# Fitting a Helical Minibinder to a Patch of Aromatics and Lysines

An exposed aromatic patch with charged borders poses a chemical problem: a binder must cover the rings without stranding nearby charges away from water. The target here is a type I restriction modification DNA specificity domain-containing protein from unclassified Nitrospinota, possibly just one domain of it. Its site includes W19, F126, Y129 and F133, along with the lysines K62, K104, K132 and K156.

Target sequence: MIRTDGYKDTEIGAIPVDWELTFLEKVSDRLKAGGTPKTNVPDYWNGDIPLVKVEDVVNTHKYLLETNLSITKEGLDNSSAYLLPENCLVFSMYGTAGEVAINKIPVAPTQNVLGIIPLKETSVDFLYYALKFSKNRALELIVDRGLSLNILLLRKRRDF

The starting binder had 72 residues in three helices: QALNFFDVLEIAQDGAEAPESDDEARAEALERIEERILERLEESGGVDEEASELVEEIIEDSRERREELRRR

A model of the two together, with the target as the first chain:
């Protein structure tokens, strides 16, 4: 049935006809979950690199400035962890809300936290608002093999 | 007419600049978004319930960023 109210039906409900539902990877330079160094190697821990767990993201209002745990460069280099540059996004892949924050310092995400490096033409603030406030619209998290993440994103089409 | 969720998100999308520039540029983009929201609020009957949390966060974020840059 064709709507006449300027809206169209989608898998997450009705949205305006000039908006689209797309994938986060289409607006990102890199999407990568992190890793956790071996917990039984003391030399990997209590260093200068903040380690971002889900609880750090959940307990943050927009700007992530600190974390509960930290790792050393040796911990980083001897694990699947990586360093996410500042002014990117960290996204919780678990929890009902899919919480998101902007890291204002370089951080190492853990395996349940997605690091998001936006494309140069994509605003980090827009992505933050879009991801944070679209969750009540049944944001579906589909994780395929190989660590790809199919996160749905609302955006207005720029084709005027 | 009250601003709905898509009206506010559109203002955020249209007002944002490329994020690769410096913190001052990002703060200016956020300020433009706030100014546009405030302008639309004066023209309309406010913001609907679904969009109010988003509007409040954008305004708070804009003001906080300007204050942070002044302290530097």
């Amino acid at each position: 049935m064709i709507r006449t109210d300027g809206y169209k039906d989608t898998e997450i409900g009705a949205i305006p006809v000039d908006w689209e539902l797309t994938f986060l990877e289409k607006v990102s330079d890199r999407l990568k979950a992190g890793g956790t160094p071996k917990t039984n190697v003391p030399d990997y821990w209590n260093g200068d690199i903040p380690l971002v767990k889900v609880e750090d993201v959940v307990n943050t209002h927009k700007y992530l400035l600190e974390t509960n745990l930290s790792i050393t460069k040796e911990g980083l280099d001897n694990s699947s962890a990586y360093l996410l540059p500042e002014n990117c996004l960290v996204f919780s892949m678990y929890g009902t809300a899919g919480e998101v924050a902007i890291n204002k310092i370089p951080v190492a995400p853990t395996q349940n936290v997605l690091g998001i490096i936006p494309l140069k033409e994509t605003s980090v603030d827009f992505l933050y608002y879009a991801l944070k406030f679209s969750k009540n619209r049944a944001l579906e998290l589909i994780v395929d093999r190989g660590l790809s993440l199919n996160i749905l994103l609302l955006r207005k089409r720029r084709d005027f | 007419q009250a601003l709905n969720f898509f009206d506010v998100l559109e203002i955020a999308q249209d007002g944002a600049e490329a994020p690769e520039s410096d913190d001052e540029a990002r703060a200016e983009a956020l300020e433009r978004i706030e100014e546009r929201i405030l302008e639309r609020l004066e023209e309309s009957g406010g913001v609907d319930e679904e969009a109010s949390e988003l509007v409040e966060e954008i305004i708070e974020d804009s003001r906080e960023r300007r204050e942070e840059l002044r302290r530097r």

All structures and binding outcomes here were computed, not measured. In each round, a script mutated the best design so far, and the result was compared with that design.

## Helix 1 and its surroundings

Round 1 introduced F6E+R26A, and predicted binding was reduced. In helix 1, the binder's F6 had rested against the target's I15, P16, W19, R137 and L154; glutamate lost I15 and R137. In helix 2, alanine removed a positive charge near the target's K104 but gave up contact with its N87. Putting a carboxylate on a largely nonpolar surface was probably costly, though the two mutations were not separated. Both were dropped.

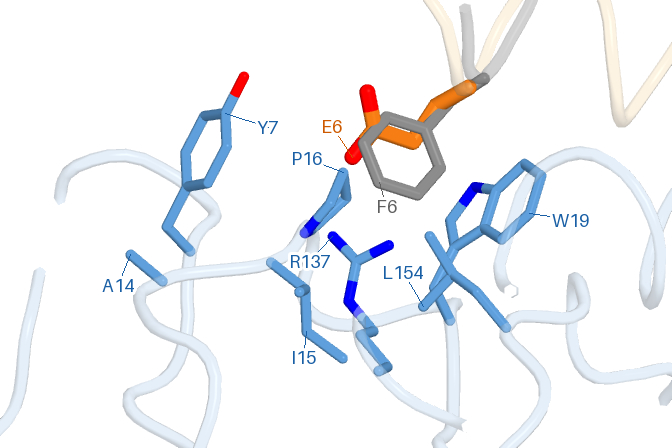
F6E beside the target's I15, P16, W19 and L154, with the old side chain in gray, the new one in orange and target residues in blue. Only one of the repeated predictions is pictured each time, with dashes for its possible hydrogen bonds; only those that persist from model to model count as bonds in the text.

With F5E in round 2, the modelled interaction got weaker. Like the phenylalanine it replaced, the glutamate touched the target's F133, and it added a salt bridge to the target's R137. However, the binder's E50 lost its own bridge to that arginine, and its E57 lost contact with F133. The design had apparently given up an aromatic ring merely to exchange one ion pair for another, so F5 stayed.

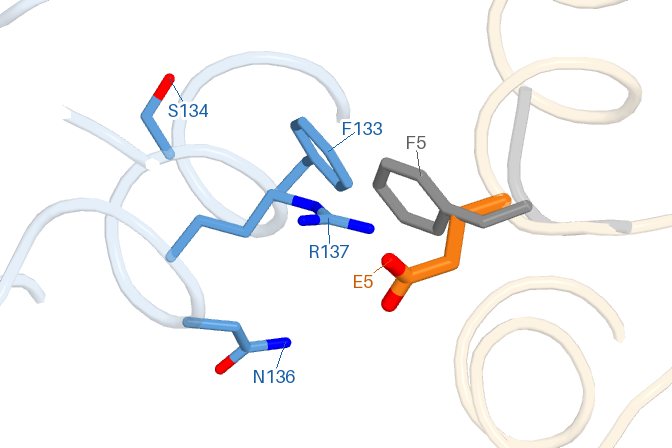
F5E with the target's F133 and R137.

Round 3 tested A12V, and computed binding went up. The helix 1 alanine had only grazed the target's F126 and Y129, whereas valine settled against F126. Its two extra methyl groups likely filled space beside the ring. Elsewhere, the binder's E57 and D61 gained hydrogen bonds to the target's H61, while D61 lost a salt bridge to the target's K62. V12 was carried forward.

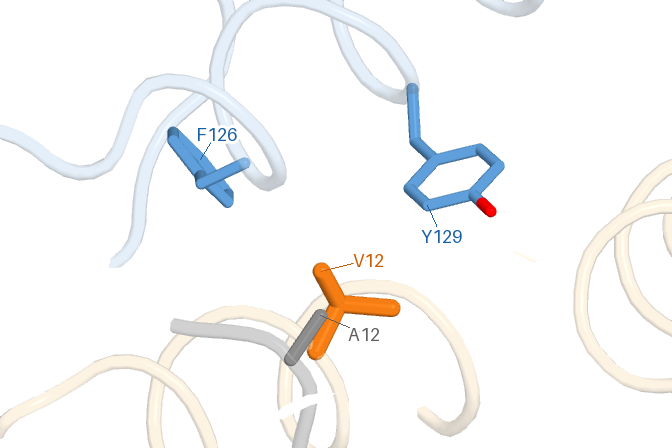
A12V next to the target's F126 and Y129.

## Helices 2 and 3 and the polar border

S52A, in round 4, left predicted binding essentially unchanged. Neither serine nor alanine at this helix 3 position made a lasting contact with the target, which probably explains the indifference. The binder's E20 picked up the target's N87 and its E57 lost the hydrogen bond to the target's H61, with no net benefit. Serine was retained.

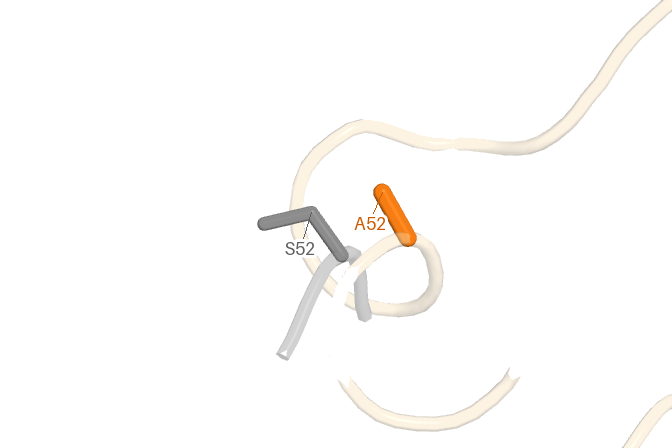
S52A, with no target residue close enough to be drawn.

The round 5 pair, E53R+D61E, was predicted to destabilize the complex. Both mutations lay in helix 3. Arginine touched the target's F133 as glutamate had, but the change at binder position 61 erased hydrogen bonds to the target's H61 and Y129, leaving only contact with K62. Hydrogen bonds depend on geometry, and one extra methylene may have misplaced the carboxylate. The charge reversal at 53 could also have contributed, and neither mutation was kept.

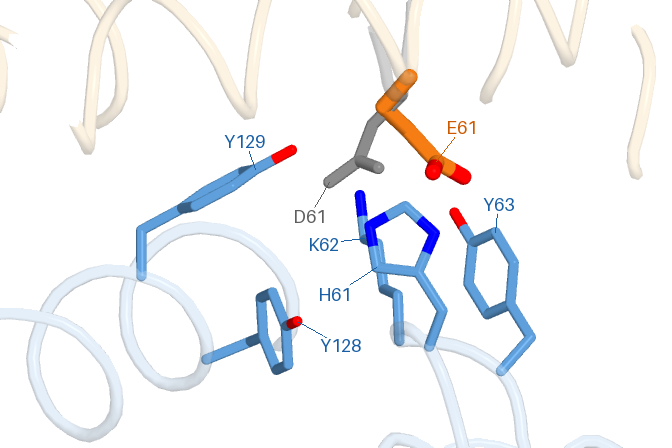
D61E among the target's H61, K62 and Y129.

Round 6 combined R26E+I58V, and predicted binding improved. The binder's R26 had held a positive charge close to the target's K104; glutamate formed a salt bridge there instead, as the binder's D23 lost its bridge to the same lysine. In helix 3, valine preserved isoleucine's contact with the target's Y129. Turning repulsion into attraction is a plausible explanation, although the gain belongs to the pair. Both mutations entered the best design so far.

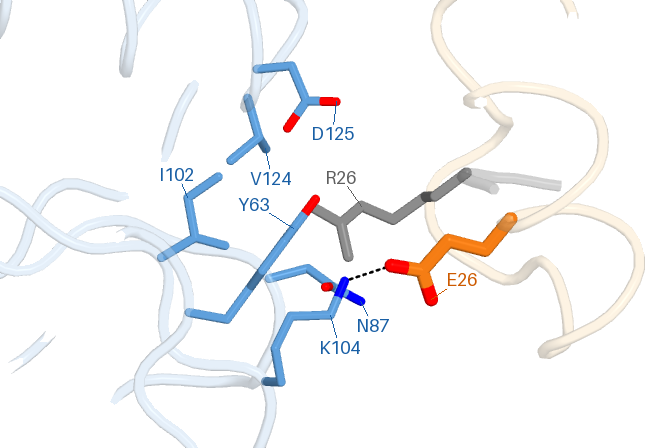
R26E near the target's N87, K104 and D125.

After E68H+R72F in round 7, computed binding stayed about level. Histidine, near the end of helix 3, only brushed the target's L65, as glutamate had. The binder's terminal residue found no steady partner as either arginine or phenylalanine. New rings presumably offer little when they have no surface to cover, and the pair was set aside.

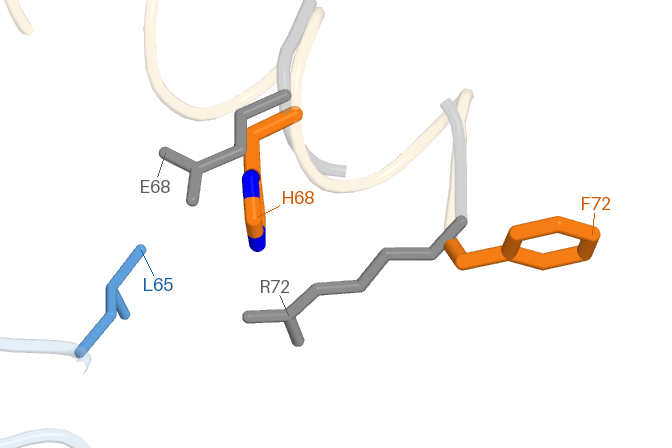
E68H+R72F with the target's L65.

Round 8 brought A16V+E57I, which weakened the modelled interaction. In the loop after helix 1, alanine had grazed the target's S123, while valine leaned on its D125. The binder's E57 had touched the target's H61, K132 and F133 and formed a salt bridge with K132. Isoleucine still reached K132 and F133 but lost H61 and the bridge. Both mutations placed nonpolar groups beside target charges, a likely reason for the decline, and both were discarded.

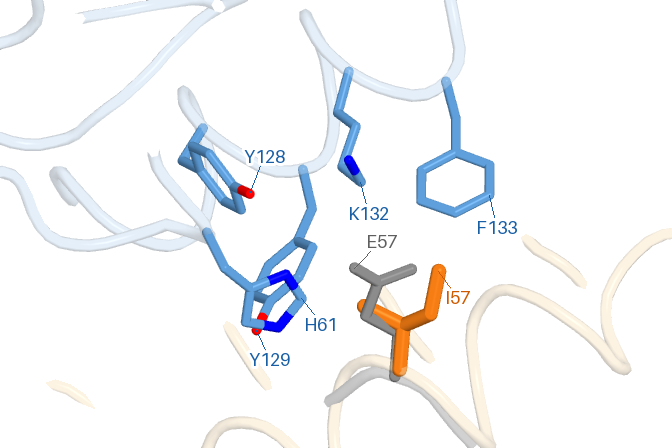
E57I beside the target's H61, K132 and F133.

## Around the target's W19 and K156

In round 9, F6Y+E10Q was predicted to stabilize the complex. Tyrosine kept the target's I15, P16 and W19 but let go of Y7 and L154. Glutamine still lay against the target's K156, without glutamate's salt bridge. Those losses do not explain an improvement, but farther along helix 1, the binder's Q13 gained hydrogen bonds to the backbone of the target's E121 and S123, plus packing against S123. The helix may have settled into a better position. The two mutations were carried forward together.

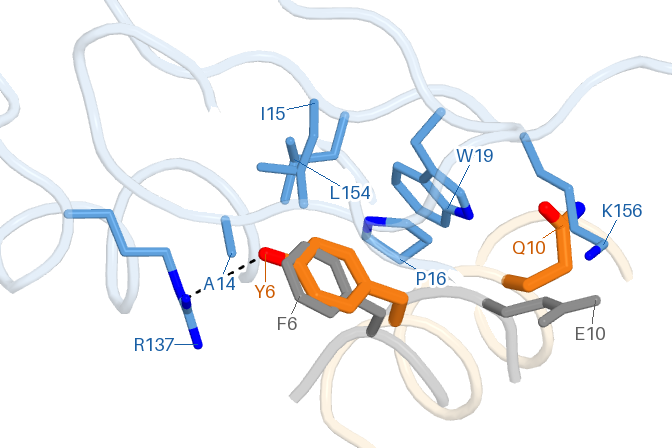
F6Y+E10Q with the target's I15, P16, W19 and K156.

Computed binding went down with Q10N+E26V in round 10. The shorter asparagine left the target's K156 and touched W19 instead. Valine had no steady contact with the target, so the binder's position 26 no longer paired with K104. The binder's E20 took over that bridge, but this apparently did not offset the changes. Q10 and E26 remained.

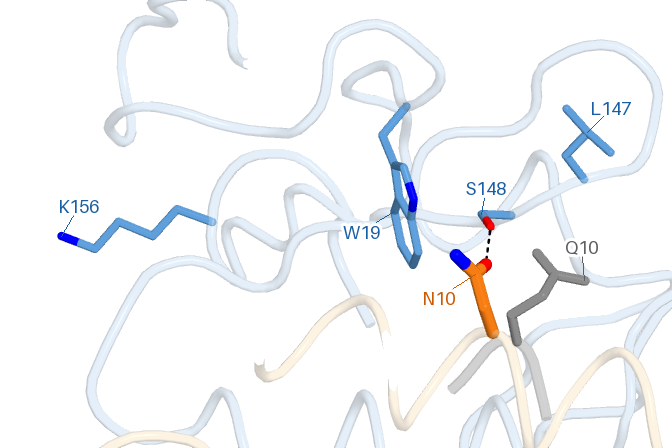
Q10N between the target's W19 and K156.

## Along the target's Y129, F133 and H61

Round 11 tried L54M, with no appreciable change in predicted binding. Leucine and methionine at this helix 3 position both lay against the target's Y129 and F133. The two are similar in size and both nonpolar, suggesting that these rings accept either a branched or a flexible partner. Leucine stayed.

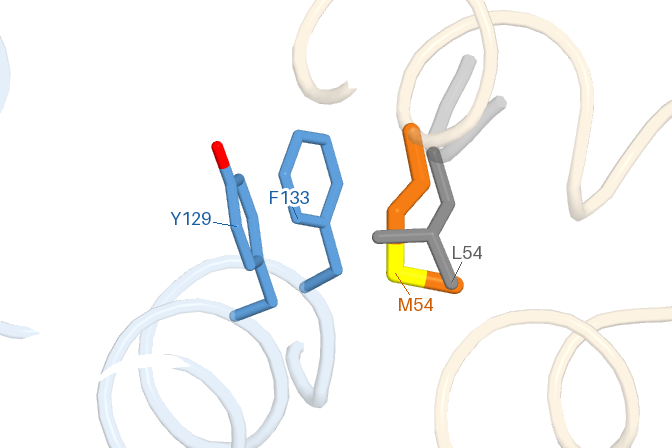
L54M against the target's Y129 and F133.

The modelled interaction was likewise about the same after E64D in round 12. The binder's glutamate had scarcely reached the target's H61, and the shorter aspartate made no steady contact. So marginal a contact in helix 3 was probably worth little, and the mutation was not adopted.

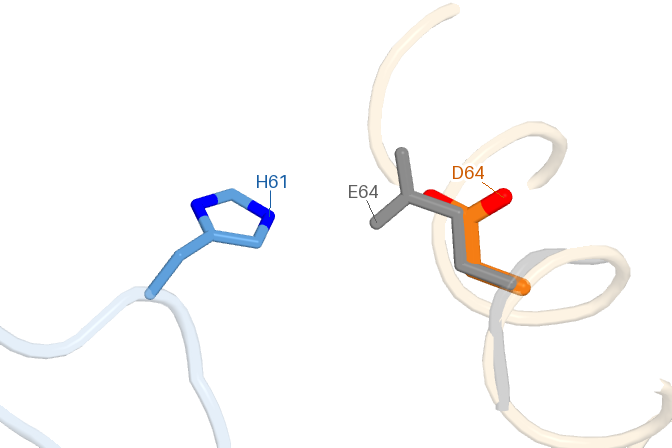
E64D near the target's H61.

For F5H+L54E, in round 13, predicted binding was reduced. Histidine kept the target's F133 and added R137, while glutamate at binder position 54 kept F133 but lost Y129. The binder's Q13 also lost its backbone hydrogen bonds to the target's E121 and S123. Making two nonpolar side chains polar likely gave the target's rings a poorer cover. That reading fits the decline with F5E and the tolerance of L54M, though it cannot apportion this loss. The pair was rejected.

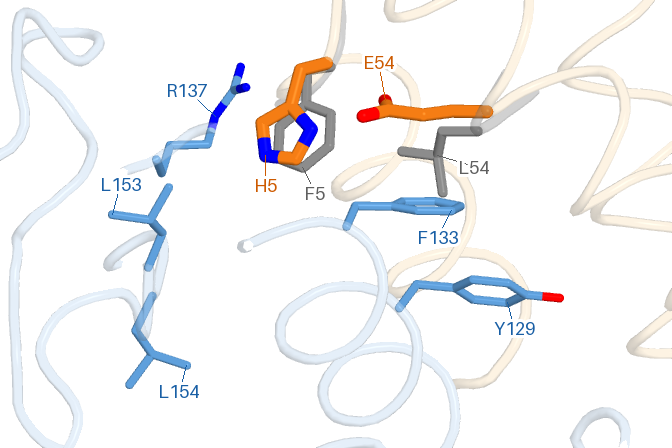
F5H+L54E with the target's Y129, F133 and R137.

Round 14 made E26D+E53N, and the modelled interaction got weaker. Aspartate preserved the salt bridge to the target's K104, but asparagine hardly reached the target's F133, on which E53 had rested. The binder's Q10 also lost the target's K156. Glutamate has methylene groups that can lie against a ring, so shortening position 53 may have mattered despite the surviving bridge at 26. Both glutamates were retained.

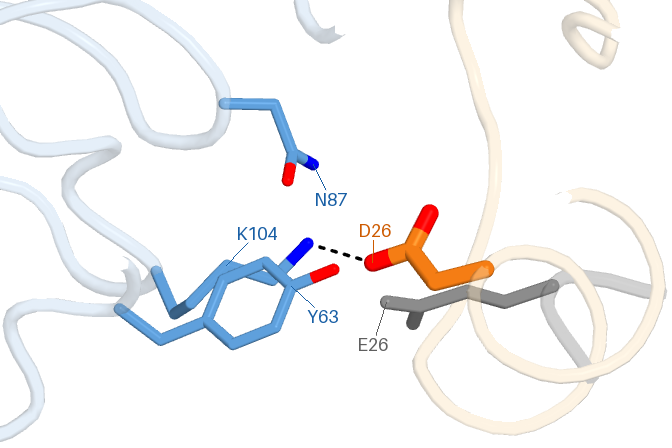
E26D with the target's Y63, N87 and K104.

## Helix 1 against the target's W19 and F126

With L9V+Q10D in round 15, computed binding fell sharply. The binder's L9 had spanned the target's W19, F126, Y129 and A130, whereas valine reached only the first two. Aspartate at position 10 lost the target's K156 and barely met W19. The binder's Q13 again lost its hydrogen bonds to the target backbone. Shortening two neighboring side chains seems to have disturbed the seating of helix 1 more widely, and neither mutation was kept.

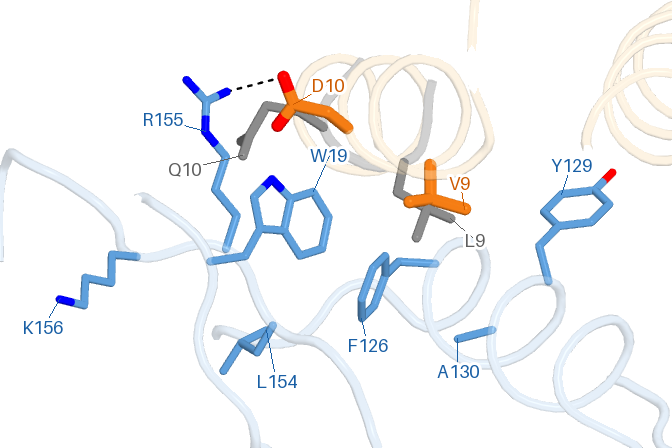
L9V+Q10D among the target's W19, F126, Y129, A130 and K156.

Round 16, Y6F+E57D, was predicted to destabilize the complex. Phenylalanine touched the same target residues as tyrosine, I15, P16 and W19, and aspartate kept both the salt bridge to the target's K132 and contact with F133. The binder's A16 lost the target's S123, while its R65 came against the target's K104, a like charge. The mutated residues' own contacts do not explain the decline. Y6 and E57 stayed.

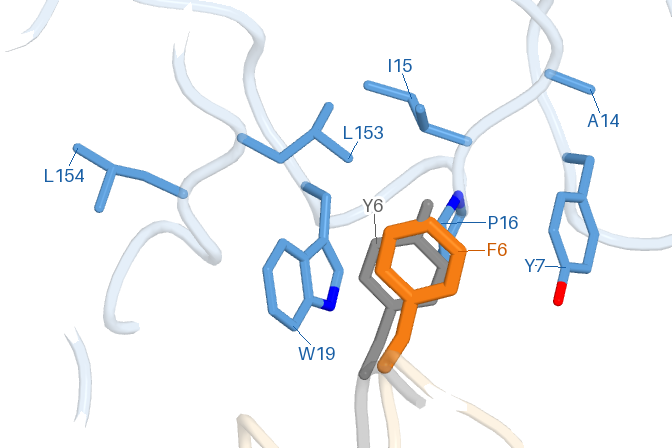
Y6F beside the target's I15, P16 and W19.

Y6A alone, in round 17, reduced predicted binding. Alanine still touched the target's I15 and P16 but no longer reached W19, and the binder's Q10 lost the target's K156. New contacts from the binder's P19 and D61 did not make up the difference. This single mutation suggests that the large side chain at position 6 was doing useful work, and tyrosine was retained.

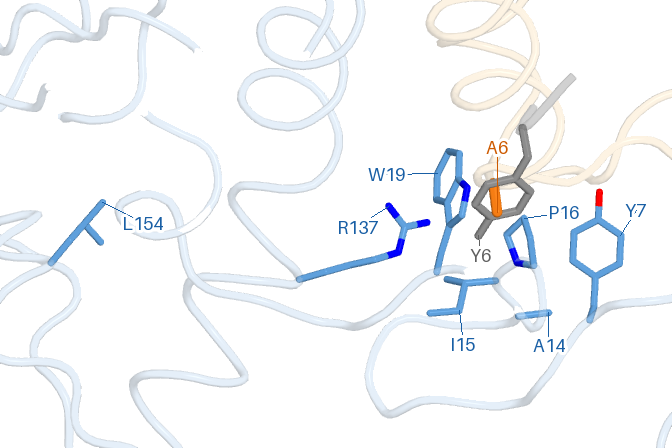
Y6A with the target's I15, P16 and W19.

In round 18, L9E+E68D drove computed binding down. Glutamate at binder position 9 kept the target's F126 and Y129 and hydrogen-bonded to the backbone of A130, but lost W19. Aspartate at 68 gave up only a faint contact with the target's L65. The binder's Q10 and A16 also lost their partners. One hydrogen bond probably could not repay the cost of taking a charge out of water and placing it among aromatic rings. The pair was dropped.

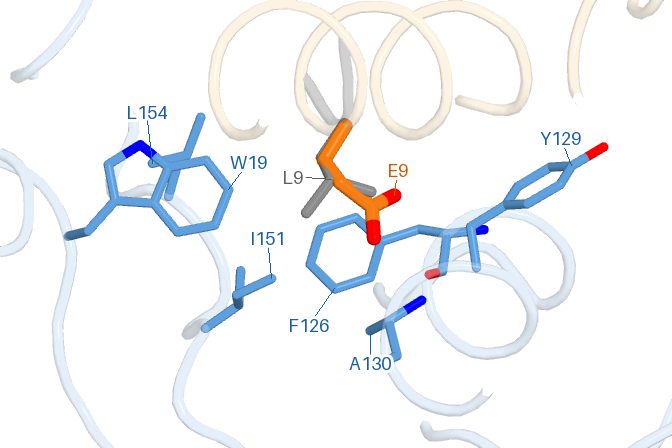
L9E among the target's W19, F126, Y129 and A130.

Round 19 tested Y6L, and the modelled interaction was weaker. Of tyrosine's three target partners, leucine kept only P16, and the binder's L9 also lost the target's W19. Together with Y6A, this suggests that nonpolar character alone was insufficient and that a broad ring suited this surface better. Y6 remained.

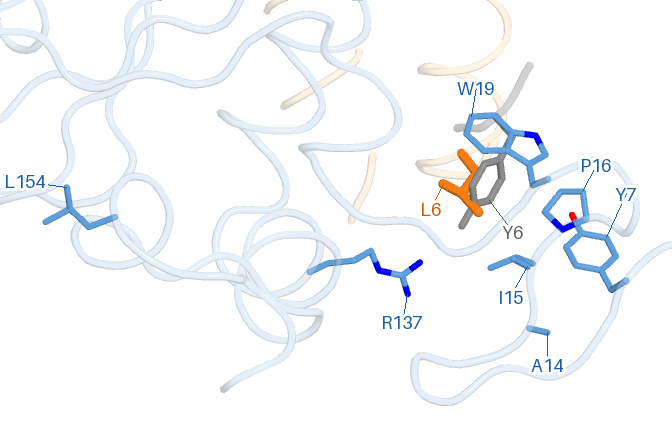
Y6L near the target's I15, P16 and W19.

## The whole interface

The best design overall came from round 9 and carried F6Y+E10Q+A12V+R26E+I58V. Its predicted binding was greatly improved over the start, and its interface was modelled with confidence.

Final sequence: QALNFYDVLQIVQDGAEAPESDDEAEAEALERIEERILERLEESGGVDEEASELVEEVIEDSRERREELRRR

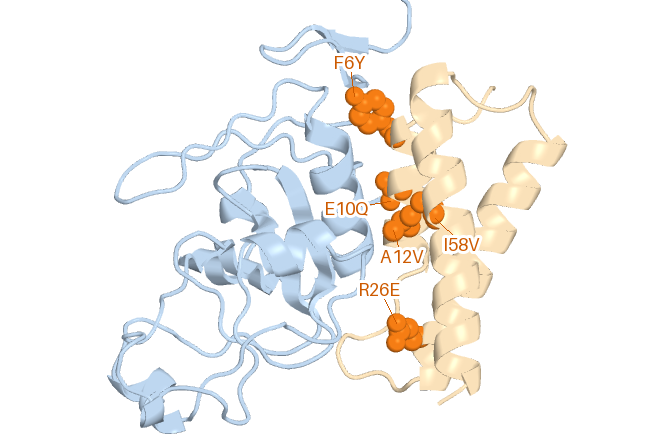
The whole final complex, with the target in pale blue, the binder in pale orange and side chains that differ from the start as orange spheres.

Against this target, the predictions favor a well-filled, uncharged face on helix 1: phenylalanine at binder position 5 against the target's F133, tyrosine at 6 over I15, P16 and W19, leucine at 9 among W19, F126, Y129 and A130, and valine at 12 against F126. On helix 3, leucine or methionine at 54 and valine at 58 continue the cover over the target's Y129.

Around that core, the favored design has polar side chains of suitable reach. The binder's Q10 lies against the target's K156, and its Q13 hydrogen-bonds to the backbone of E121 and S123. Glutamates at binder positions 26 and 57 pair with the target's K104 and K132, another at 53 rests on F133, and aspartate at 61 bonds to the target's H61 and Y129. Most of these preferences rest on paired mutations, so they are less certain individually.

The predictions argue against carboxylates at binder positions 5, 6, 9 and 54, smaller side chains at 6, 9 and 10, and nonpolar replacements for the glutamates that meet the target's lysines. They offer little reason to alter positions 52, 64, 68 or 72, which had at most a glancing contact with the target.